The target was a TF-B3 domain-containing protein from Trifolium, the clover genus, and the sequence used may represent a single domain. The binder, an antibody Fv, met it at a site assembled from helices, strands and loops.

Target sequence: MHVPPYFVGDLSDELDDLAYTHDDRFFDLSCEKTLNYFDVSSGYLLLPFDGFGEYAFHQTCTSIKLVDDCGNVWFCSLISVTFPCKHFKIGGQWSRLVAARRLTVGSVITFGAQPDANNETLYLILDP

Starting Fv: VH: QVQLVQSGAELKKPGASVKLSCKASGYTFTEFAISWVKQATGQGLEWIGEIFAGINLVYYNEKFKGRATLTADKSTSTAYMELRSLRSEDSAVYFCARELSAGRLDIWGTGTTVTVSS VL: DIQMTQSPSSLSASVGDRVTITCKASDHVFDDLAWYQQKPGQAPRLLISGASDLATGVPSRFSGSGTGKDYTLTISSLQPEDFATYYCQQSAGYTTTFGGGTKVEIK

Predicted complex (target, then binder):
């Protein structure tokens, strides 16, 4: 798997002011997920419709950016699915994010968005 | 050796059903999806659906939803595809394939020929 | 569904030729695109995934390129074993779809 270049955290005190930190307001709508085999192995992340996707995503939207907690941007597809239940699949560079951040089954991710259904970006907290 | 071993050829009459099997070996069955792909004689490839046994997740091509059923038996590492209400246009080779990541099908079975004739 | 328009549907070429096959998607596929080779009576074989990542055991004369909706498979110097049918596949949409295929024949 080819992993795109990425930035991982601040390494010194002089660089702390330049280190990326999520704005707390990005998480007005949030969802926590423990990754399963599908999320890690399939190239797709599954997100629920109920309680998150229904407020986060416009049904006609086909793309989303993921911004991780180091400020790296990952360009992804967004697929609205109705069977077996309503949910969303995020593809594209998700698999590269999994490799770059060494995510595994059991990794816990918090997703942040605004509840206005017009999000172009989904914010992620990946740290243990 | 990762491999997928498919069941033998089937001869069916219109209106019947067929259930094809695909036994996986050489890898952890629950960590990857199995896709099913149809190829009629001299034709291209058509995705039927996929099953991810690790979380009991199944997706279907809308064209086949209602007639195709994908199941899996984790204890035998075997995926199944049942196709009901067979028609002559269902005559084809049916492949199973392991989905490694992002829809890429890296290991394929040798296919099962289904012939539907009156 | 995202439709894949593959061209040409067939081509004739000589050993040593550079061969180019294209696929155009009806919507952005975000590099979730693979290429397969299929010989008569055999299952397809994965050549390229992620638009440009060469699969294990595939000769380096095969390469993939493209972004967005437009993708290309190139065989830099055609070999006798390369006469086959080639398919592209997208997996960015709900339904995985394949191109119609390109039959590469000896001239």
């Amino acid at each position: 798997m080819h992993v795109p270049p990425y930035f991982v955290g601040d390494l010194s005190d002089e660089l702390d002011d330049l280190a990326y930190t999520h704005d707390d307001r990005f998480f007005d709508l949030s969802c926590e997920k423990t990754l399963n085999y599908f999320d890690v192995s399939s190239g797709y992340l599954l997100l629920p419709f109920d309680g998150f996707g229904e407020y986060a995503f416009h049904q006609t939207c086909t793309s989303i950016k993921l911004v991780d907690d180091c400020g790296n941007v990952w360009f992804c597809s967004l697929i609205s699915v109705t069977f077996p239940c309503k949910h969303f699949k995020i593809g594209g560079q998700w698999s590269r994010l999994v490799a770059a951040r060494r995510l595994t089954v059991g990794s816990v991710i918090t997703f942040g968005a605004q509840p206005d259904a017009n999000n172009e970006t989904l914010y992620l907290i990946l740290d243990p | 050796q990762v491999q997928l071993v498919q069941s033998g050829a089937e001869l069916k009459k219109p209106g019947a059903s067929v259930k094809l099997s695909c036994k996986a070996s050489g890898y952890t069955f629950t960590e990857f999806a199995i896709s099913w792909v149809k190829q009629a004689t001299g034709q291209g490839l058509e995705w039927i659906g996929e099953i991810f046994a690790g979380i009991n997740l199944v997706y279907y091509n809308e064209k086949f939803k209602g007639r195709a059923t994908l199941t899996a038996d984790k204890s035998t590492s075997t995926a199944y595809m049942e196709l009901r209400s067979l028609r002559s246009e269902d005559s084809a080779v049916y492949f199973c394939a392991r989905e490694l990541s992002a829809g890429r099908l890296d290991i394929w079975g040798t296919g099962t020929t289904v012939t539907v004739s009156s | 569904d995202i439709q894949m328009t593959q061209s040409p549907s067939s081509l004739s070429a000589s050993v040593g030729d550079r061969v180019t096959i294209t696929c155009k998607a009806s919507d952005h596929v975000f590099d979730d695109l693979a290429w397969y080779q299929q010989k008569p009576g055999q299952a397809p074989r994965l050549l390229i995934s992620g638009a440009s990542d060469l699969a294990t055991g595939v000769p380096s004369r095969f390469s993939g390129s493209g972004t967005g909706k437009d993708y290309t498979l190139t065989i830099s110097s055609l070999q006798p074993e390369d006469f086959a049918t080639y398919y592209c596949q997208q997996s960015a949409g709900y339904t995985t779809t394949f191109g119609g295929g390109t039959k590469v024949e000896i001239k």

Numbering runs sequentially along each chain, not by an antibody scheme. All structures and binding effects were computed, not measured.

At the outset, heavy-chain E31, F52, I55, L57 and Y59 gathered around target Y37 and F38, while heavy-chain Y60 and K65 lay against target F83. Light-chain F30 covered target S63, C76 and S77, light-chain Y94 met target V81, and light-chain S91 hydrogen-bonded to target Y44. Each mutant was built on the best design so far, the baseline, and compared with it.

## Mutant 1: Neighbours in CDR-L3

Carrying light-chain A92Y/G93V, the binder was predicted to bind far worse than the baseline. Both original residues had grazed target I79, and the alanine also brushed target Y44 and S77. The mutant could not be placed reliably, so crowding by the larger side chains was only a plausible explanation.

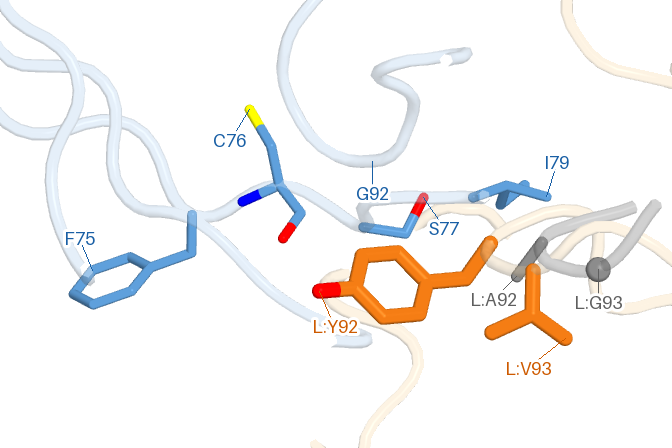
Light-chain A92Y/G93V, with old side chains in gray, new ones in orange, and target F75, C76, S77, I79 and G92 in blue. Dashes in these pictures mark polar contacts in a single prediction; the text follows the consensus of the predictions, so the two can differ.

## Mutant 2: CDR-H3 and CDR-L3

Predicted binding deteriorated after heavy-chain L100T/light-chain G93L. The threonine made only glancing contact with target S41 and S42, as did the new leucine with target Y44 and I79. Heavy-chain S101 gained a backbone hydrogen bond to target S41, but light-chain S91 lost its side-chain bond to target Y44, suggesting that the added bulk disturbed CDR-L3.

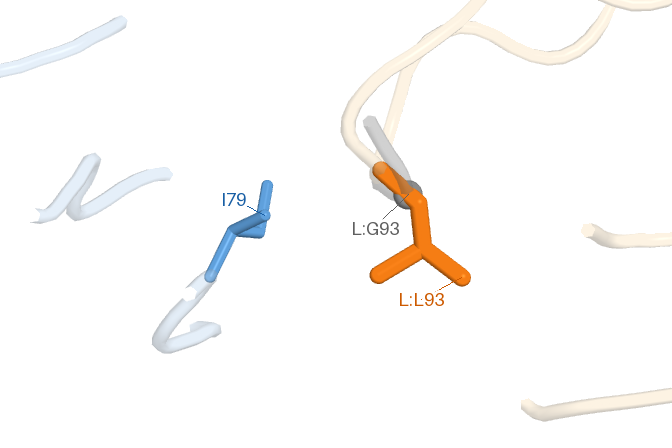
Light-chain G93L beside target I79.

## Mutant 3: CDR-L2 and CDR-L3

The computed consequence of light-chain D53E/G93I was greatly weakened binding. Neither acid at position 53 engaged the target steadily, and the isoleucine only skimmed target S77 and I79. Although the backbone of light-chain A92 gained a hydrogen bond to target S77, replacing the glycine again coincided with loss of the light-chain S91 side-chain bond to target Y44.

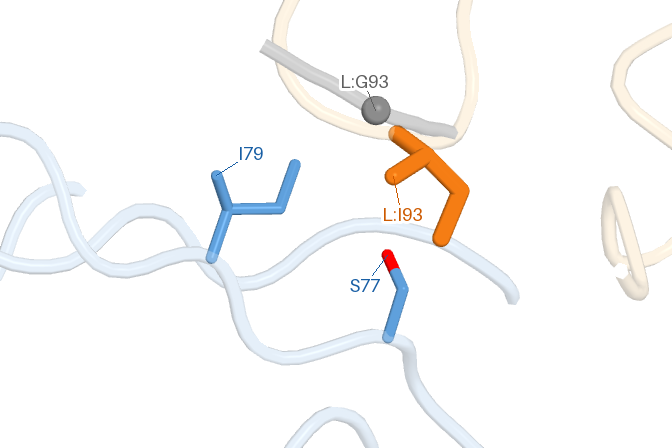
Light-chain G93I with target S77 and I79.

## Mutant 4: CDR-H1 and CDR-H3

By the model's reckoning, heavy-chain E31L/A102H was a weaker binder than the baseline. The leucine still rested on target Y37 but lacked the glutamate's backbone hydrogen bond to target S41. The histidine kept the alanine's backbone bond to target S42, added packing against target G43, G92 and S95, and hydrogen-bonded to that serine. The lost bond, or the cost of burying a polar ring, may have outweighed these gains.

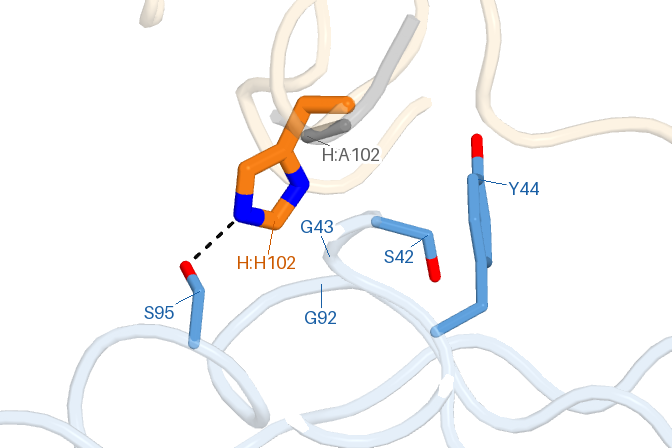
Heavy-chain A102H among target S42, G43, Y44, G92 and S95.

## Mutant 5: Both sides of CDR-L3

What light-chain S91G/T96W did to predicted binding was strengthen it. Glycine gave up the serine's side-chain hydrogen bond to target Y44 but kept the backbone one. Where threonine had made no lasting contact, tryptophan lay against the same tyrosine and hydrogen-bonded to it. An indole offers a tyrosine both a broad face and a hydrogen-bond donor, and the glycine may have made room for it. Both swaps entered the baseline.

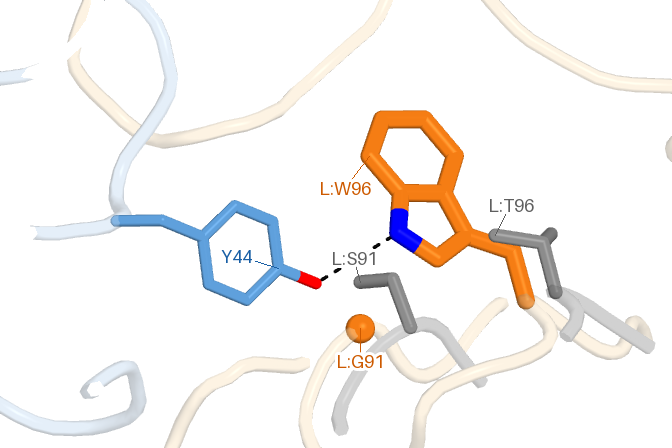
Light-chain S91G/T96W around target Y44.

## Mutant 6: CDR-H2 and CDR-L3

The binder was altered by heavy-chain V58S/light-chain Y94F, and its modelled grip loosened. Phenylalanine covered target I79 and V81 just as tyrosine had. Serine kept the valine's faint contact with target F83 but not with target P84. These small differences did not explain the decline.

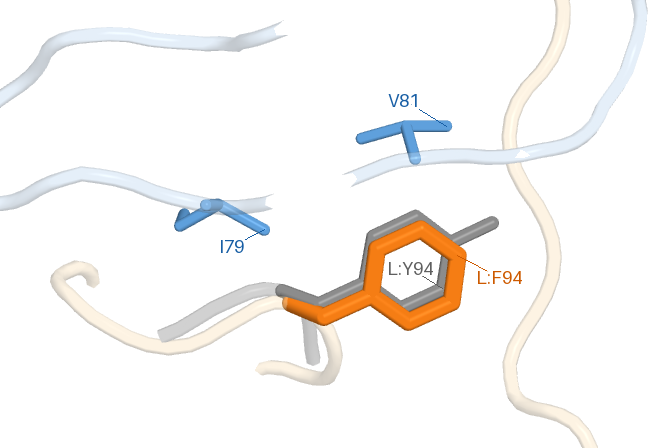
Light-chain Y94F with target I79 and V81.

## Mutant 7: CDR-H2 and CDR-L1

With heavy-chain L57M/light-chain D32K, the binder was expected to bind far worse than the baseline. The leucine had nestled against target F38 and P84, while the aspartate lay at the fringe of target Y44 and G92. No dependable structure emerged to show whether the more flexible methionine or the charge reversal did the damage.

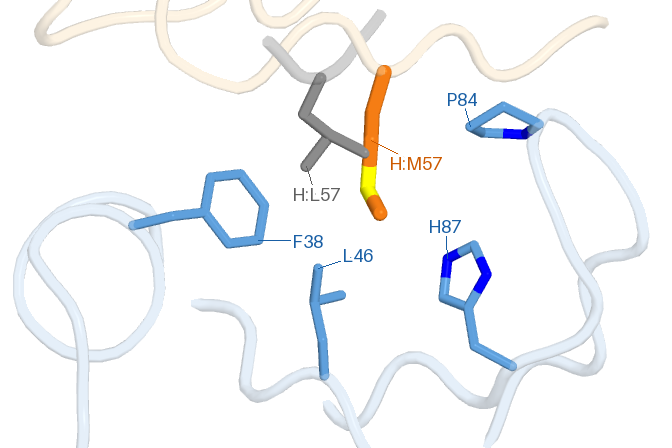
Heavy-chain L57M with target F38, L46, P84 and H87.

## Mutant 8: Light-chain positions 52 and 93

After light-chain S52E/G93M, computed binding deteriorated sharply. The serine had lightly touched target R96, and the glycine target Y44 and I79. Glutamate might have complemented the arginine, but the mutant's placement was too uncertain to tell. Like valine, leucine and isoleucine before it, methionine at light-chain 93 accompanied a decline, suggesting a need for glycine's small size or backbone freedom.

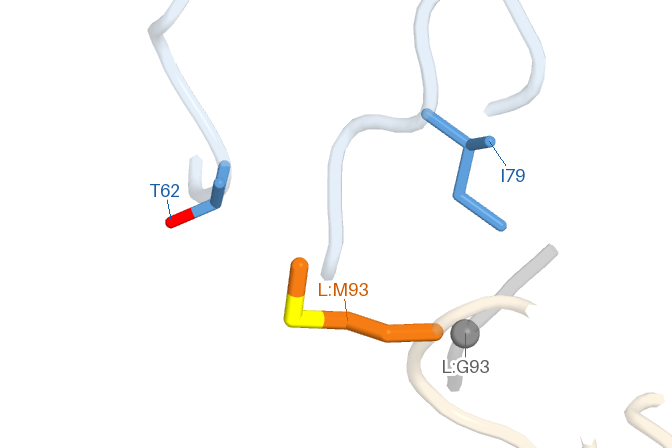
Light-chain G93M with target T62 and I79.

## Mutant 9: CDR-H2 and CDR-L2

The predicted result of heavy-chain Y59H/light-chain S52K was weakened binding. The tyrosine had spanned target F38, V81, H87 and K89 and hydrogen-bonded to target H87. Its smaller replacement offered only a hydrogen bond to target K89, and heavy-chain L57 slipped off target P84. Meanwhile, the new lysine brought positive charge close to target R96. Lost packing and repulsion could both have contributed.

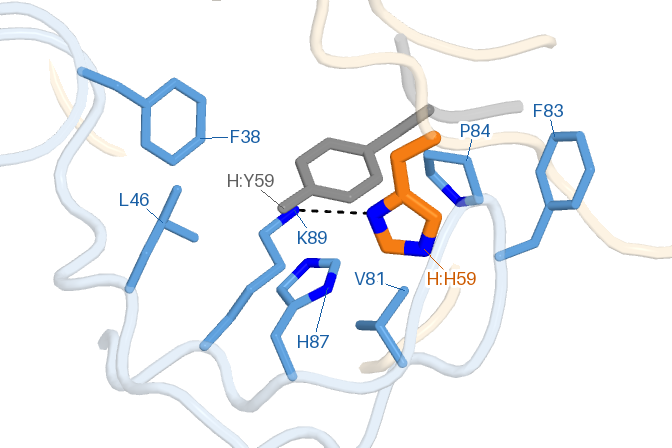
Heavy-chain Y59H amid target residues including F38, V81, H87 and K89.

## Mutant 10: Within CDR-H2

The model judged heavy-chain L57R/Y59H a far weaker binder than the baseline. Both original side chains had pressed on target F38, within a largely nonpolar patch that included target V81 and P84. A charged arginine and a smaller, polar ring probably suited that surface poorly, although no trustworthy pose was available to confirm it.

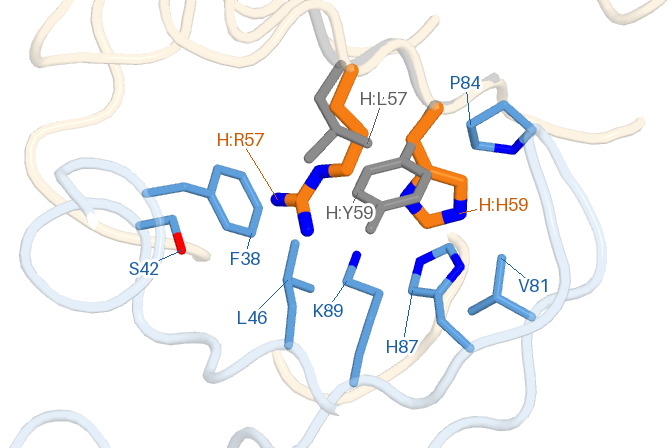
Heavy-chain L57R/Y59H laid onto the earlier design's pose, with target residues including F38, V81, P84, H87 and K89.

## Mutant 11: Neighbours in CDR-H3

The effect of heavy-chain L100F/S101T was to strengthen predicted binding. Phenylalanine, like leucine, only brushed target S41, and threonine retained the serine's backbone hydrogen bond to that residue. Heavy-chain L57 and Y59 even lost packing against target P84 and F38, respectively. The contacts did not account for the gain, though the bulkier pair may have steadied the loop. Both swaps were carried forward.

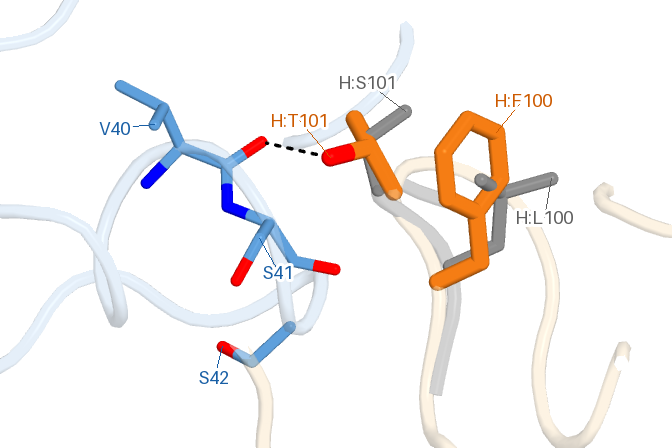
Heavy-chain L100F/S101T beside target V40, S41 and S42.

## Mutant 12: CDR-H1 and CDR-L3

The binder received heavy-chain F32Y/light-chain G91D, and its predicted hold loosened greatly. Either ring at heavy-chain 32 rested on target S41. The aspartate kept the glycine's backbone bond to target Y44 and added packing and a side-chain bond there.

Other contacts returned, including those lost in the previous mutant. However, heavy-chain Y59 left target V81, light-chain F30 left target F75, and light-chain D31 lost a hydrogen bond to target Q93. Burying a carboxylate beside target Y44 may have cost more than its bonding repaid.

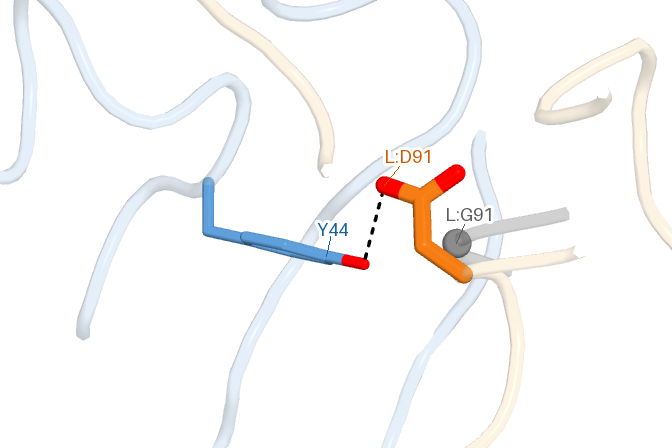
Light-chain G91D with target Y44.

## Mutant 13: CDR-L1 and CDR-L2

Carrying light-chain D31H/G50E, the binder was modelled as binding worse than the baseline. The aspartate had hydrogen-bonded to target Q93 and formed a salt bridge with target R96, whereas histidine found no steady partner. Glutamate replaced the glycine's backbone bond to that arginine with packing and a salt bridge, and also bonded to target S95. Light-chain D53 paired with the arginine too. Charge pairing from CDR-L2 apparently could not replace the original arrangement.

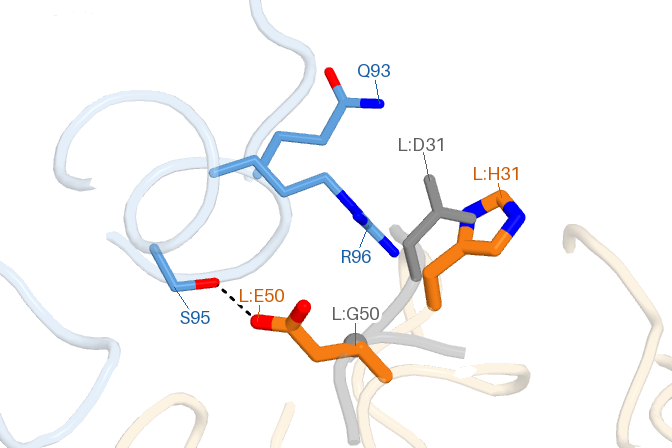
Light-chain D31H/G50E with target Q93, S95 and R96.

## Mutant 14: CDR-L1 and CDR-L3

Expected binding declined after light-chain F30M/W96G. Methionine preserved the phenylalanine's packing against target F75, C76 and S77, traded target S63 for G92, and added a backbone bond to target Q93. Glycine abandoned both the tryptophan's packing and its hydrogen bond at target Y44. That loss seemed the likelier cause, although the swaps were not tested separately.

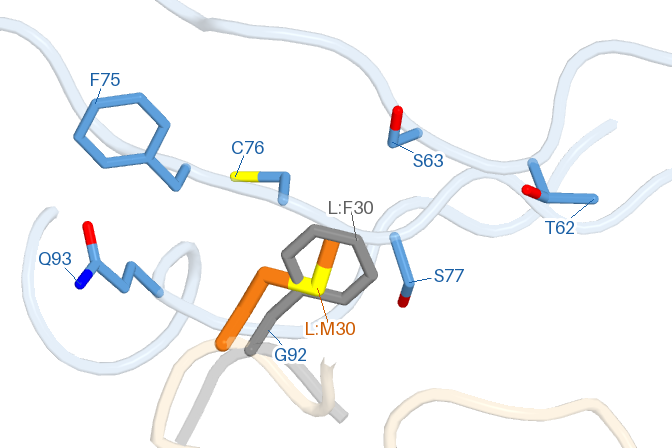
Light-chain F30M with target residues including S63, F75, C76, S77, G92 and Q93.

## Mutant 15: CDR-H2 and CDR-H3

The computed consequence of heavy-chain V58F/T101S was roughly preserved binding, and the baseline was retained. Position 58 remained marginal, grazing target P84, while heavy-chain I55 lost its packing against target F38. Serine made the same backbone bond to target S41 as threonine, which suggested that the extra methyl group mattered little, unless the swaps offset each other.

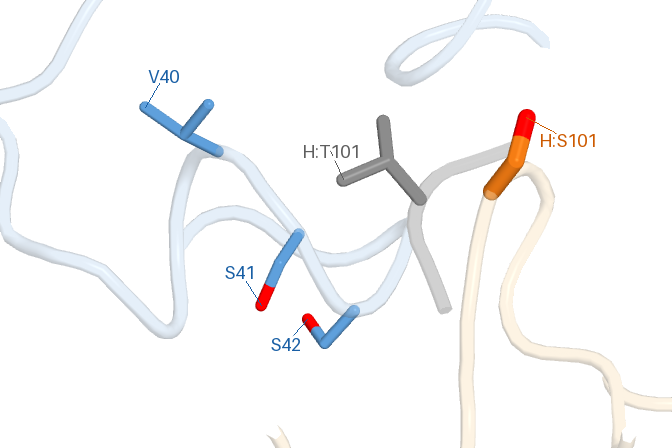
Heavy-chain T101S beside target V40, S41 and S42.

## Mutant 16: Heavy-chain positions 32 and 99

By the model's reckoning, heavy-chain F32L/E99D was a stronger binder than the baseline, and both swaps were kept. The original side chains had packed against target S41 and S42, respectively, which their smaller replacements scarcely reached. Heavy-chain Y59 regained target F38, while light-chain W96 lost its packing against target Y44 but kept the hydrogen bond. Trimming may have let the Fv settle more comfortably, though the contacts alone did not establish why.

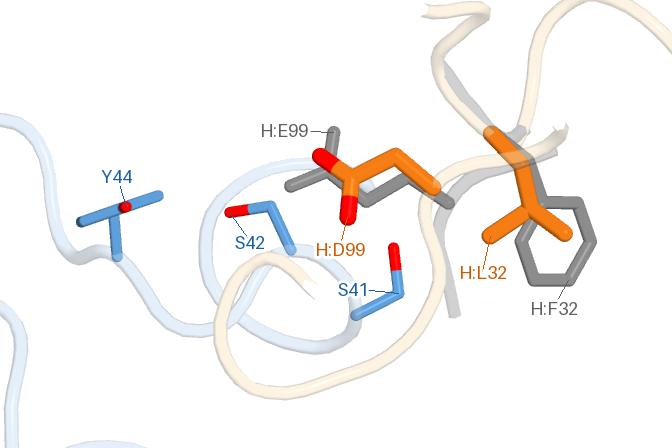
Heavy-chain F32L/E99D with target S41, S42 and Y44.

## The resulting design

The best design combined light-chain S91G/T96W with heavy-chain F32L/E99D/L100F/S101T. It was predicted to bind far better than the starting Fv, through a confidently modelled interface.

Final Fv: VH: QVQLVQSGAELKKPGASVKLSCKASGYTFTELAISWVKQATGQGLEWIGEIFAGINLVYYNEKFKGRATLTADKSTSTAYMELRSLRSEDSAVYFCARDFTAGRLDIWGTGTTVTVSS VL: DIQMTQSPSSLSASVGDRVTITCKASDHVFDDLAWYQQKPGQAPRLLISGASDLATGVPSRFSGSGTGKDYTLTISSLQPEDFATYYCQQGAGYTWTFGGGTKVEIK

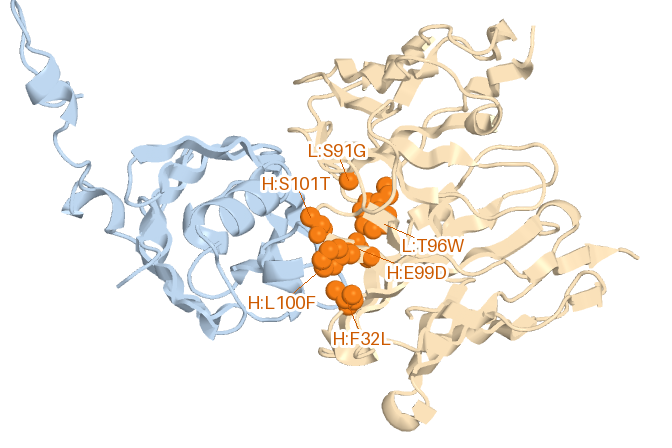
The whole final complex, with the target in pale blue, the binder in pale orange, and side chains that differ from the start as orange spheres.

## What the target asked of a binder

The predictions favored aromatic and nonpolar cover for target Y37, F38, I79, V81 and P84, supplied by heavy-chain F52, L57 and Y59 and light-chain Y94. At target Y44, they favored a hydrogen-bonding tryptophan at light-chain 96 paired with glycine at light-chain 91. Target Q93 and R96 were best served by an acid at light-chain 31, supported by the backbone of light-chain G50. Near target S41 and S42, the preferred arrangement was a backbone bond from threonine or serine at heavy-chain 101, alongside heavy-chain F100 and the compact L32/D99 pair.

The predictions disfavored bulk at light-chain 93, aspartate at light-chain 91, lysine at light-chain 32 or 52, and the tested replacements for heavy-chain L57 and Y59. Because every swap came with a partner, these preferences remained inferences. Added contacts alone were a poor guide: several mutants gained hydrogen bonds or salt bridges and were still predicted to bind less well.